# Mutating a nanobody against a Pseudomonas HEAT repeat protein

The target is a HEAT repeat domain-containing protein from Pseudomonas, possibly a single domain of it: MEIQVAIKELISMMNDSNKPNEVRAAAAEGLGYVGGSEARSTLAKMMTDSNKPNVVRAAAAKALGRATQR

The starting binder is a 123-residue nanobody (VHH): QVQLVESGGGLVQAGGSLRLSCAASGSISNIDYQGWYRQAPGKERELVAAIFGSGTIEYADSVKGRFTISRDNAKNTVYLQMNSLKPEDTAVYYCNFLTTSIIRGRRRLFLYWGKGTPVTVSS

The site is a mostly helical face of the target. The nanobody's CDR loops cover target Ala44, Met47, Thr48, Arg57 and their neighbours, while its framework lies along target residues from Ala61 to Arg70. Numbering runs sequentially along each chain, without an antibody scheme.

All structures here are models, and every binding effect is computed from them rather than measured. Each variant is built on the incumbent, meaning the best design so far, and compared with it.

## The patch around target Met47 and Thr48

The first variant combines Tyr33His, Phe52Leu and Leu98Phe. All three original residues touch target Met47. Tyr33 also reaches target Ala61, Phe52 reaches Arg57, and Leu98 reaches Ala44 and Thr48. The variant ranks far lower than the starting design, which stays the incumbent. No reliable pose emerges, so there are no new contacts to inspect. Reshaping so much of the surface around one methionine plausibly spoils the fit, but no single mutation can be blamed.

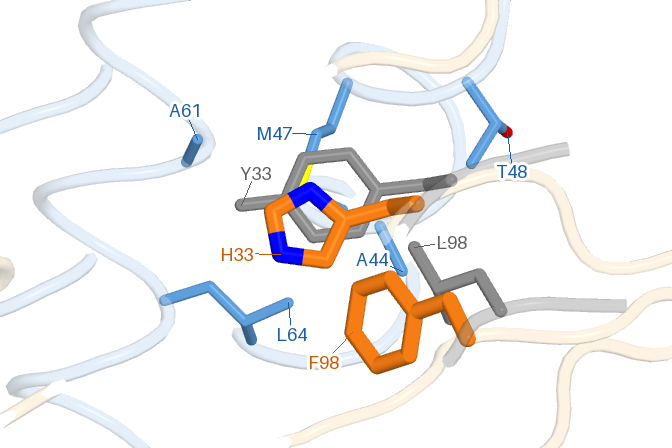
Leu98Phe and Tyr33His near target Ala44, Met47, Thr48 and Ala61, with old side chains gray, new ones orange and target residues blue. Only one of the repeated predictions is pictured each time, with dashes for its possible hydrogen bonds; the text follows the consensus of the predictions, so the two can differ.

Next come Tyr33Phe and Thr56Val. Tyr33 rests on target Met47 and Ala61, while Thr56 only grazes target Asn54. Together they are predicted to improve binding, and both carry forward. Phe33 and Val56 keep their predecessors' contacts, and framework Trp113 gains one with target Leu64. Each mutation removes a hydroxyl, and phenylalanine suits its nonpolar partners, but this comparison cannot say which change matters.

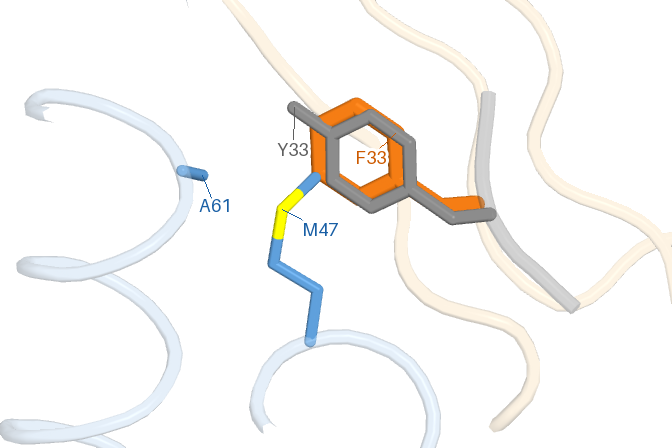
Tyr33Phe beside target Met47 and Ala61.

Phe33Ile is paired with Leu109Phe. Phe33 sits against target Met47 and Ala61, and Leu109, in CDR3, against target Ala44, Lys45 and Thr48. Predicted binding suffers badly, and the pair is dropped. The model finds no convincing pose. Losing a flat ring at 33 and adding a bulky one at 109 could each disturb the packing.

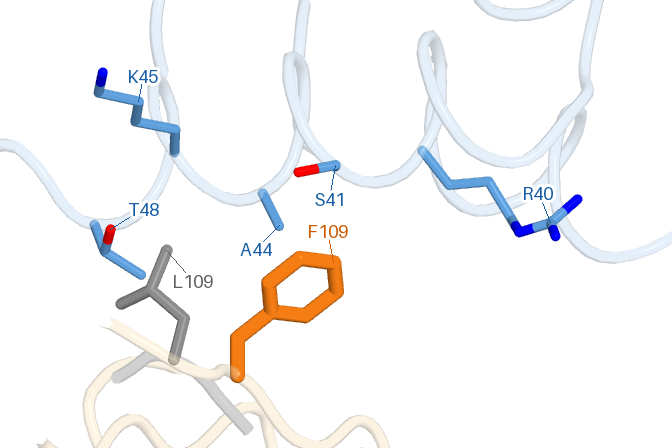
Leu109Phe with target Ala44, Lys45 and Thr48.

Asp32Glu and Arg107Gly change two residues near target Thr48, which Asp32 leans on and Arg107 just brushes. This variant ranks far below the incumbent. Glu32 still touches Thr48, while Gly107 has no consistent contact. So small a change in contacts doesn't explain the drop, though glycine might loosen CDR3.

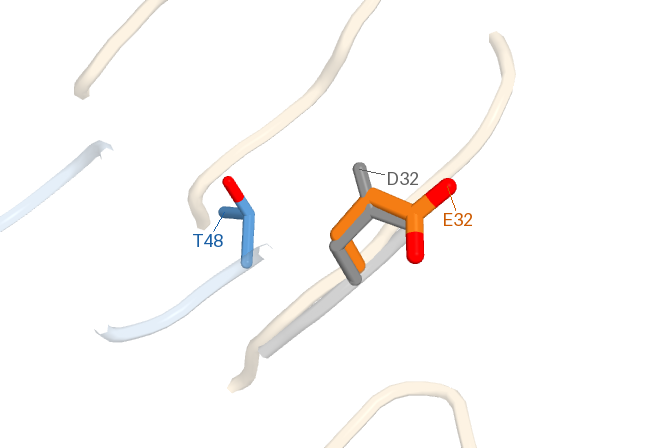
Asp32Glu next to target Thr48.

## CDR2 and target Arg57

Ser54Asp changes a CDR2 residue that has no persistent contact with the target. It ranks higher and joins the incumbent. Asp54 lies against target Ser50, in a loop, and forms a salt bridge with target Arg57. This is a single mutation, so the credit is its own, and the likely reason is that a carboxylate now sits within reach of a positive charge.

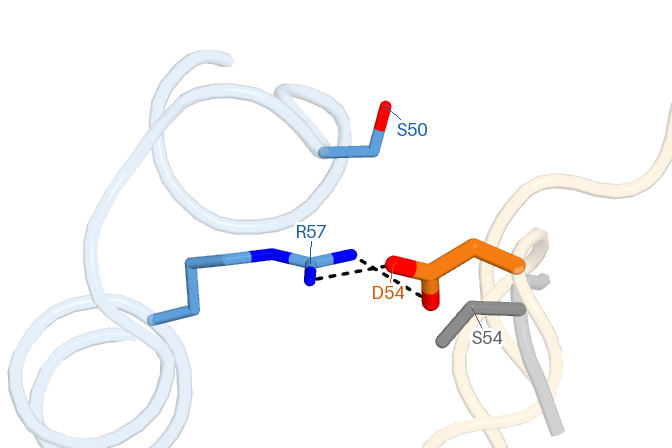
Ser54Asp with target Ser50 and Arg57.

Phe52Leu is then tested alone, replacing the ring that lies on target Met47 and Arg57. It is predicted to impair binding severely, so Phe52 stays. The complex has no dependable pose. An aromatic face can pack against both methionine and arginine, and the smaller, branched leucine probably covers that pair less well.

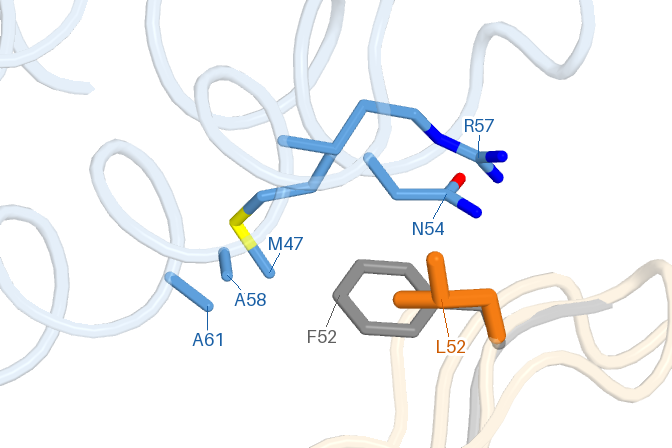
Phe52Leu among target Met47, Arg57, Ala58 and Ala61.

## CDR3, CDR2 and the helices beneath them

Leu109Ile swaps one isomer for another where the binder meets target Ala44 and Lys45. Predicted binding improves, and Ile109 is kept. It touches the same two residues, but binder Arg107 now makes a hydrogen bond to the backbone of target Thr48. Isoleucine branches closer to the main chain, which may settle CDR3 in a slightly better position.

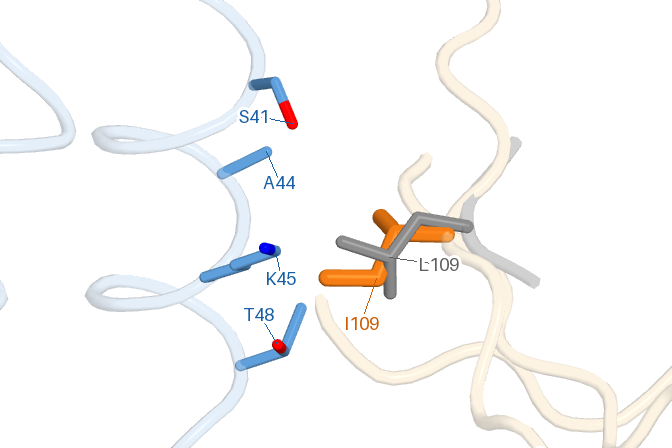
Leu109Ile against target Ala44, Lys45 and Thr48.

Asp32Asn, Phe52Trp and Leu98Asn arrive together. Asp32 touches target Thr48, Phe52 touches Met47, Arg57 and Ala61, and Leu98 spans Ala44, Met47 and Thr48. The result ranks far lower and is discarded. Asn32 holds on to Thr48, and Trp52 hydrogen-bonds to the Met47 backbone while lying on Arg57, Ala58 and Ala61. Asn98, however, retains only Thr48.

Elsewhere, binder Leu111 picks up target Ala44, but the Arg107 hydrogen bond disappears, as does the packing of binder Asp54 on target Ser50 and binder Val56 on target Asn54. A polar residue at the largely nonpolar 98 site is a reasonable suspect, though it is not isolated.

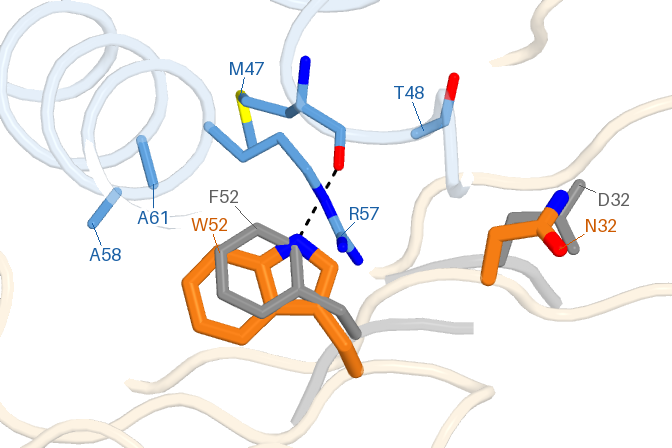
Phe52Trp and Asp32Asn with target Met47, Thr48, Arg57, Ala58 and Ala61.

The next variant carries Val56Thr, Ile103Val and Leu111Met. Val56 touches target Asn54, Ile103 has no regular partner, and Leu111 meets target Leu64. It ranks higher and becomes the incumbent, with all three mutations. The restored Thr56 skims target Asn54 and Arg57, Val103 stays clear of the target, and Met111 remains on Leu64. Flexible methionine may fit that leucine better, but the contacts don't reveal the source of the gain.

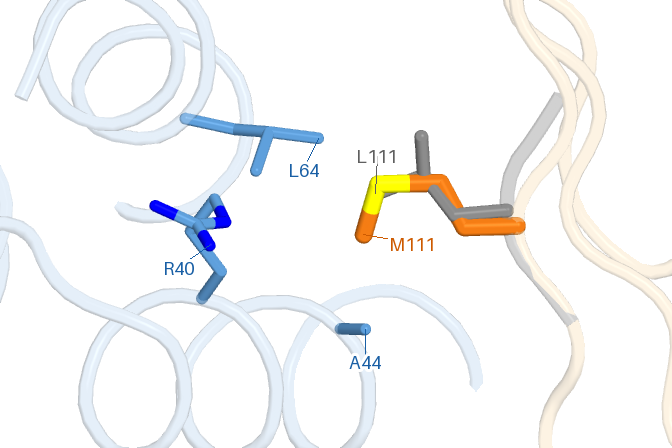
Leu111Met near target Arg40, Ala44 and Leu64.

Phe52Ile, Leu98Val and Ile109Leu replace residues that touch, respectively, target Met47 and Arg57; Ala44, Met47 and Thr48; and Ala44 and Lys45. The combination is predicted to impair binding heavily and is not kept. Ile52 retains only Arg57 and Val98 only Thr48, while Leu109 keeps both partners. Framework Tyr37 also loses its packing on target Ala61. The smaller side chains at 52 and 98 both withdraw from Met47, which probably accounts for much of the loss.

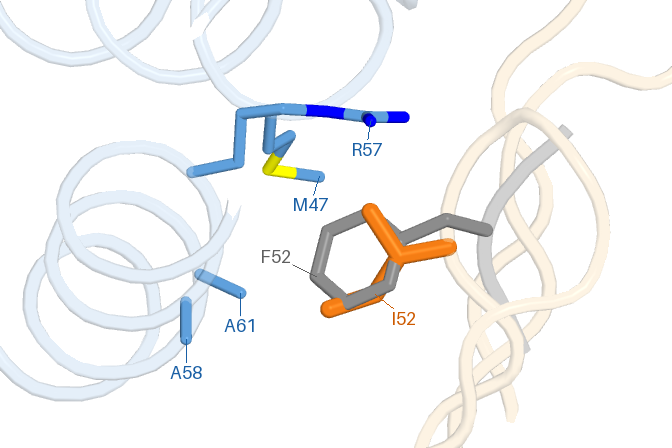
Phe52Ile with target Met47, Arg57, Ala58 and Ala61.

Phe52Leu returns, this time with Thr56Ile. Phe52 covers target Met47 and Arg57, and Thr56 lightly touches target Asn54 and Arg57. The incumbent holds, as the variant ranks lower. Ile56 packs against Asn54, and Leu52 reaches Arg57 but misses Met47. The penalty is milder than for Phe52Leu alone, but the background has changed too, so Ile56 cannot be credited with softening it.

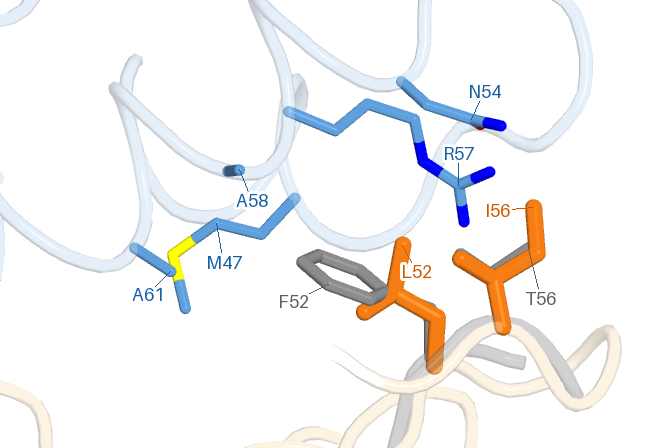
Phe52Leu and Thr56Ile near target Met47, Asn54 and Arg57.

Ile109Phe puts a ring where isoleucine meets target Ala44 and Lys45. It is predicted to impair binding, and Ile109 remains. Phe109 touches Lys45 and Thr48 but leaves Ala44. The ring seems too bulky to nestle against the alanine as a compact aliphatic side chain does.

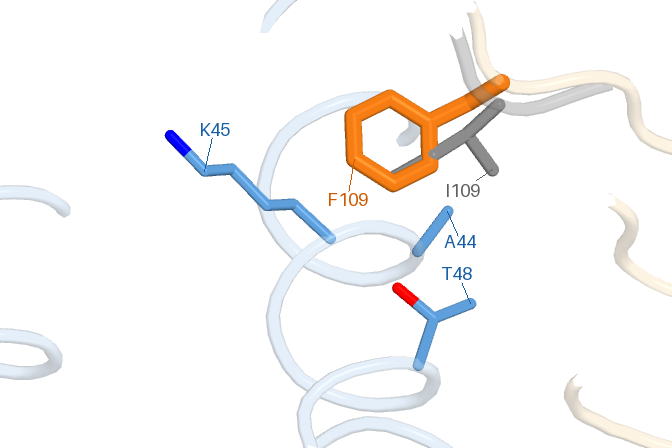
Ile109Phe beside target Ala44, Lys45 and Thr48.

Leu98Tyr alters the residue seated on target Ala44, Met47 and Thr48. Its ranking falls far below the incumbent's, and no trustworthy pose is found. Tyrosine adds both bulk and a hydroxyl that needs a partner, and this mostly nonpolar spot probably accommodates that combination poorly.

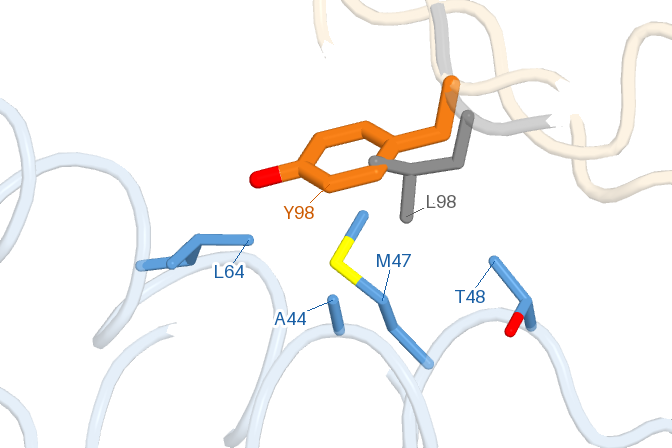
Leu98Tyr among target Ala44, Met47, Thr48 and Leu64.

## CDR1 and its neighbours around target Met47

Phe33Tyr restores the starting residue at the position facing target Met47 and Ala61. Predicted binding is essentially unchanged, and the incumbent keeps Phe33. Tyr33 makes the same contacts, so the hydroxyl appears to matter little here. That is a reason not to attribute the earlier gain from Tyr33Phe with Thr56Val simply to removing it.

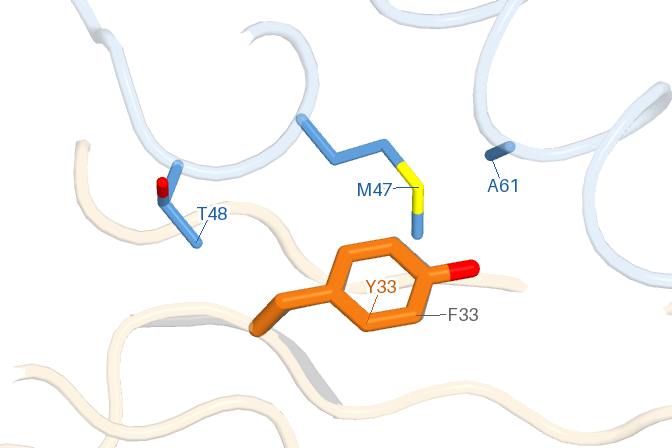
Phe33Tyr with target Met47, Thr48 and Ala61.

Phe33Asp replaces that same ring on target Met47 and Ala61 with a short acid. The variant ranks far lower and is set aside. Asp33 loses both partners and touches only target Thr48. Unlike at binder position 54, the carboxylate finds no salt bridge, and it likely leaves a nonpolar surface poorly covered.

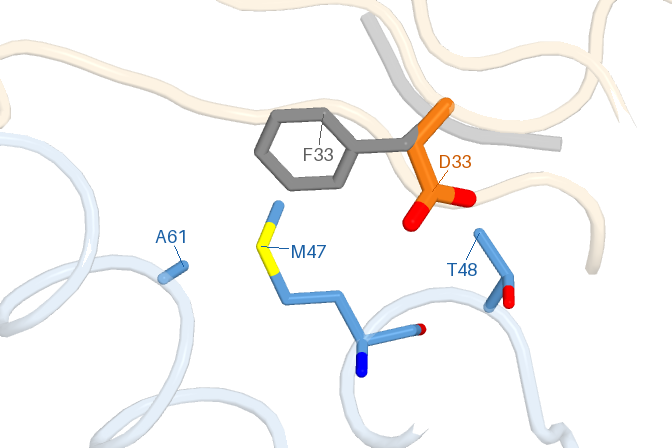
Phe33Asp near target Met47, Thr48 and Ala61.

Another variant brings together Asp32Ser, Leu98Phe and Ile109Leu. Beforehand, Asp32 touches target Thr48, Leu98 touches Ala44, Met47 and Thr48, and Ile109 touches Ala44 and Lys45. These mutations are predicted to impair binding and go no further. Each position keeps its partners, with Phe98 adding target Leu64 and Leu109 adding Thr48. But binder Met111 and Trp113 both lose Leu64, and Tyr37 loses its packing on Ala61. The larger ring may gain its contact by displacing its neighbours, and giving up Ile109 probably costs something too.

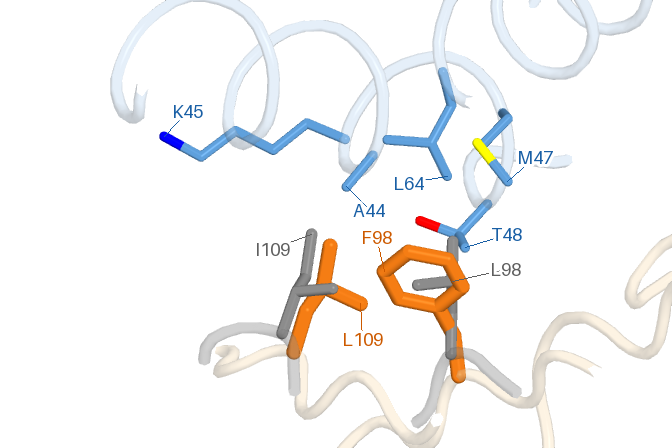
Leu98Phe and Ile109Leu with target Ala44, Lys45, Met47, Thr48 and Leu64.

Asp32Asn and Phe52Trp reappear alongside Asp54Trp. Asp32 contacts target Thr48, Phe52 contacts Met47 and Arg57, and Asp54 contacts Ser50 and pairs with Arg57. The variant ranks lower, leaving the incumbent in place. Asn32 stays on Thr48, while Trp52 again bonds to the Met47 backbone and lies on Arg57, Ala58 and Ala61. Trp54 spreads over Thr48, Ser50 and Arg57, but the salt bridge is gone. The wider coverage apparently fails to repay that loss, though the other two mutations may contribute.

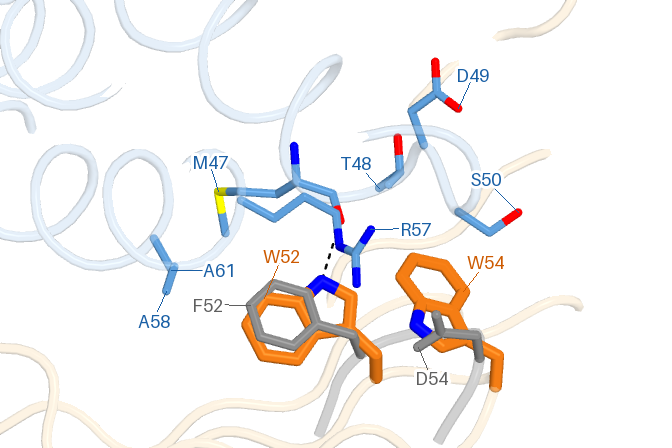
Phe52Trp and Asp54Trp with target Met47, Thr48, Ser50, Arg57 and Ala61.

Phe33Val, Asp54Asn and Leu98Arg remove the ring on target Met47 and Ala61, the acid paired with target Arg57, and the leucine on target Ala44, Met47 and Thr48. Predicted binding is greatly impaired, and none of them is adopted. No credible pose results. Less nonpolar cover, a neutralized salt bridge partner and a charge in a greasy spot could all play a part.

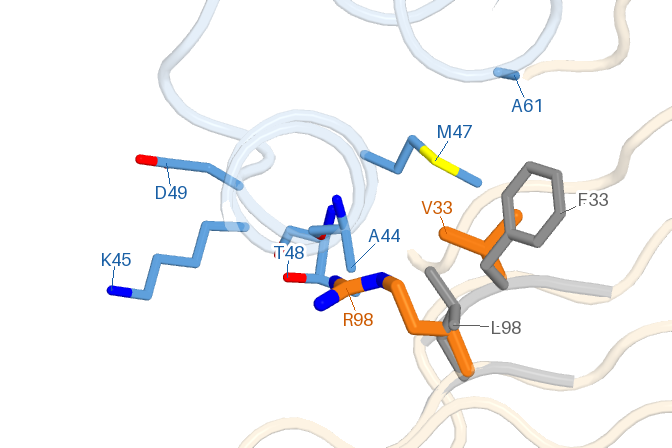
Leu98Arg and Phe33Val, overlaid on the incumbent's pose, near target Ala44, Met47, Thr48 and Ala61.

## The whole interface

The best design overall carries Tyr33Phe, Ser54Asp, Ile103Val, Leu109Ile and Leu111Met, with position 56 back at threonine. It ranks far higher than the start, and its interface is predicted with confidence.

Its sequence is: QVQLVESGGGLVQAGGSLRLSCAASGSISNIDFQGWYRQAPGKERELVAAIFGDGTIEYADSVKGRFTISRDNAKNTVYLQMNSLKPEDTAVYYCNFLTTSIVRGRRRIFMYWGKGTPVTVSS

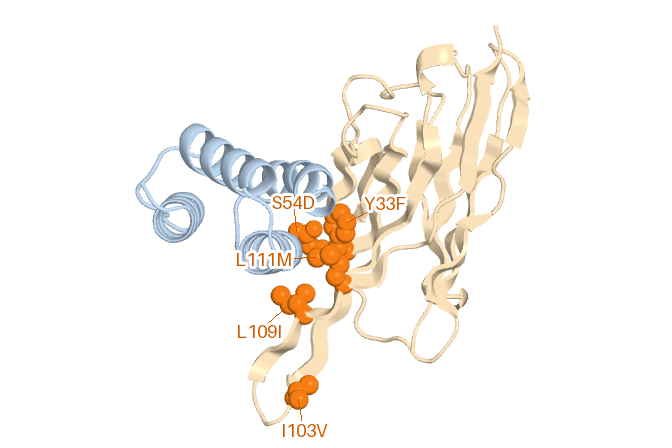
The final complex, with the target pale blue, the binder pale orange and side chains that differ from the start as orange spheres.

The predictions favor close nonpolar packing around target Met47, supplied by binder positions 33, 52 and 98. Position 33 does about equally well with phenylalanine or tyrosine, 52 does best with phenylalanine, and 98 with leucine. Beside this core, they favor aspartate at 54 to pair with target Arg57 and isoleucine at 109 against target Ala44 and Lys45. Methionine at 111 fits against target Leu64, although its benefit is never isolated.

The framework supplies the rest. Binder Tyr37 hydrogen-bonds to the backbone of target Ala61, binder Gln39 bonds to target Gln69, binder Glu44 forms salt bridges with target Arg66 and Arg70, and binder Trp113 rests on target Leu64 and Thr68. None of these is mutated, so their importance is inferred from the models alone.

The predictions argue against an acid at 33, leucine in place of the ring at 52, tyrosine at 98 and phenylalanine at 109. Combinations that put nonaromatic or more polar residues at 33, or smaller, larger or charged ones at 98, also rank lower. Extra bulk can add contacts and still lose ground, so the modelled preference is for side chains that match the local shape and leave the neighbouring contacts intact.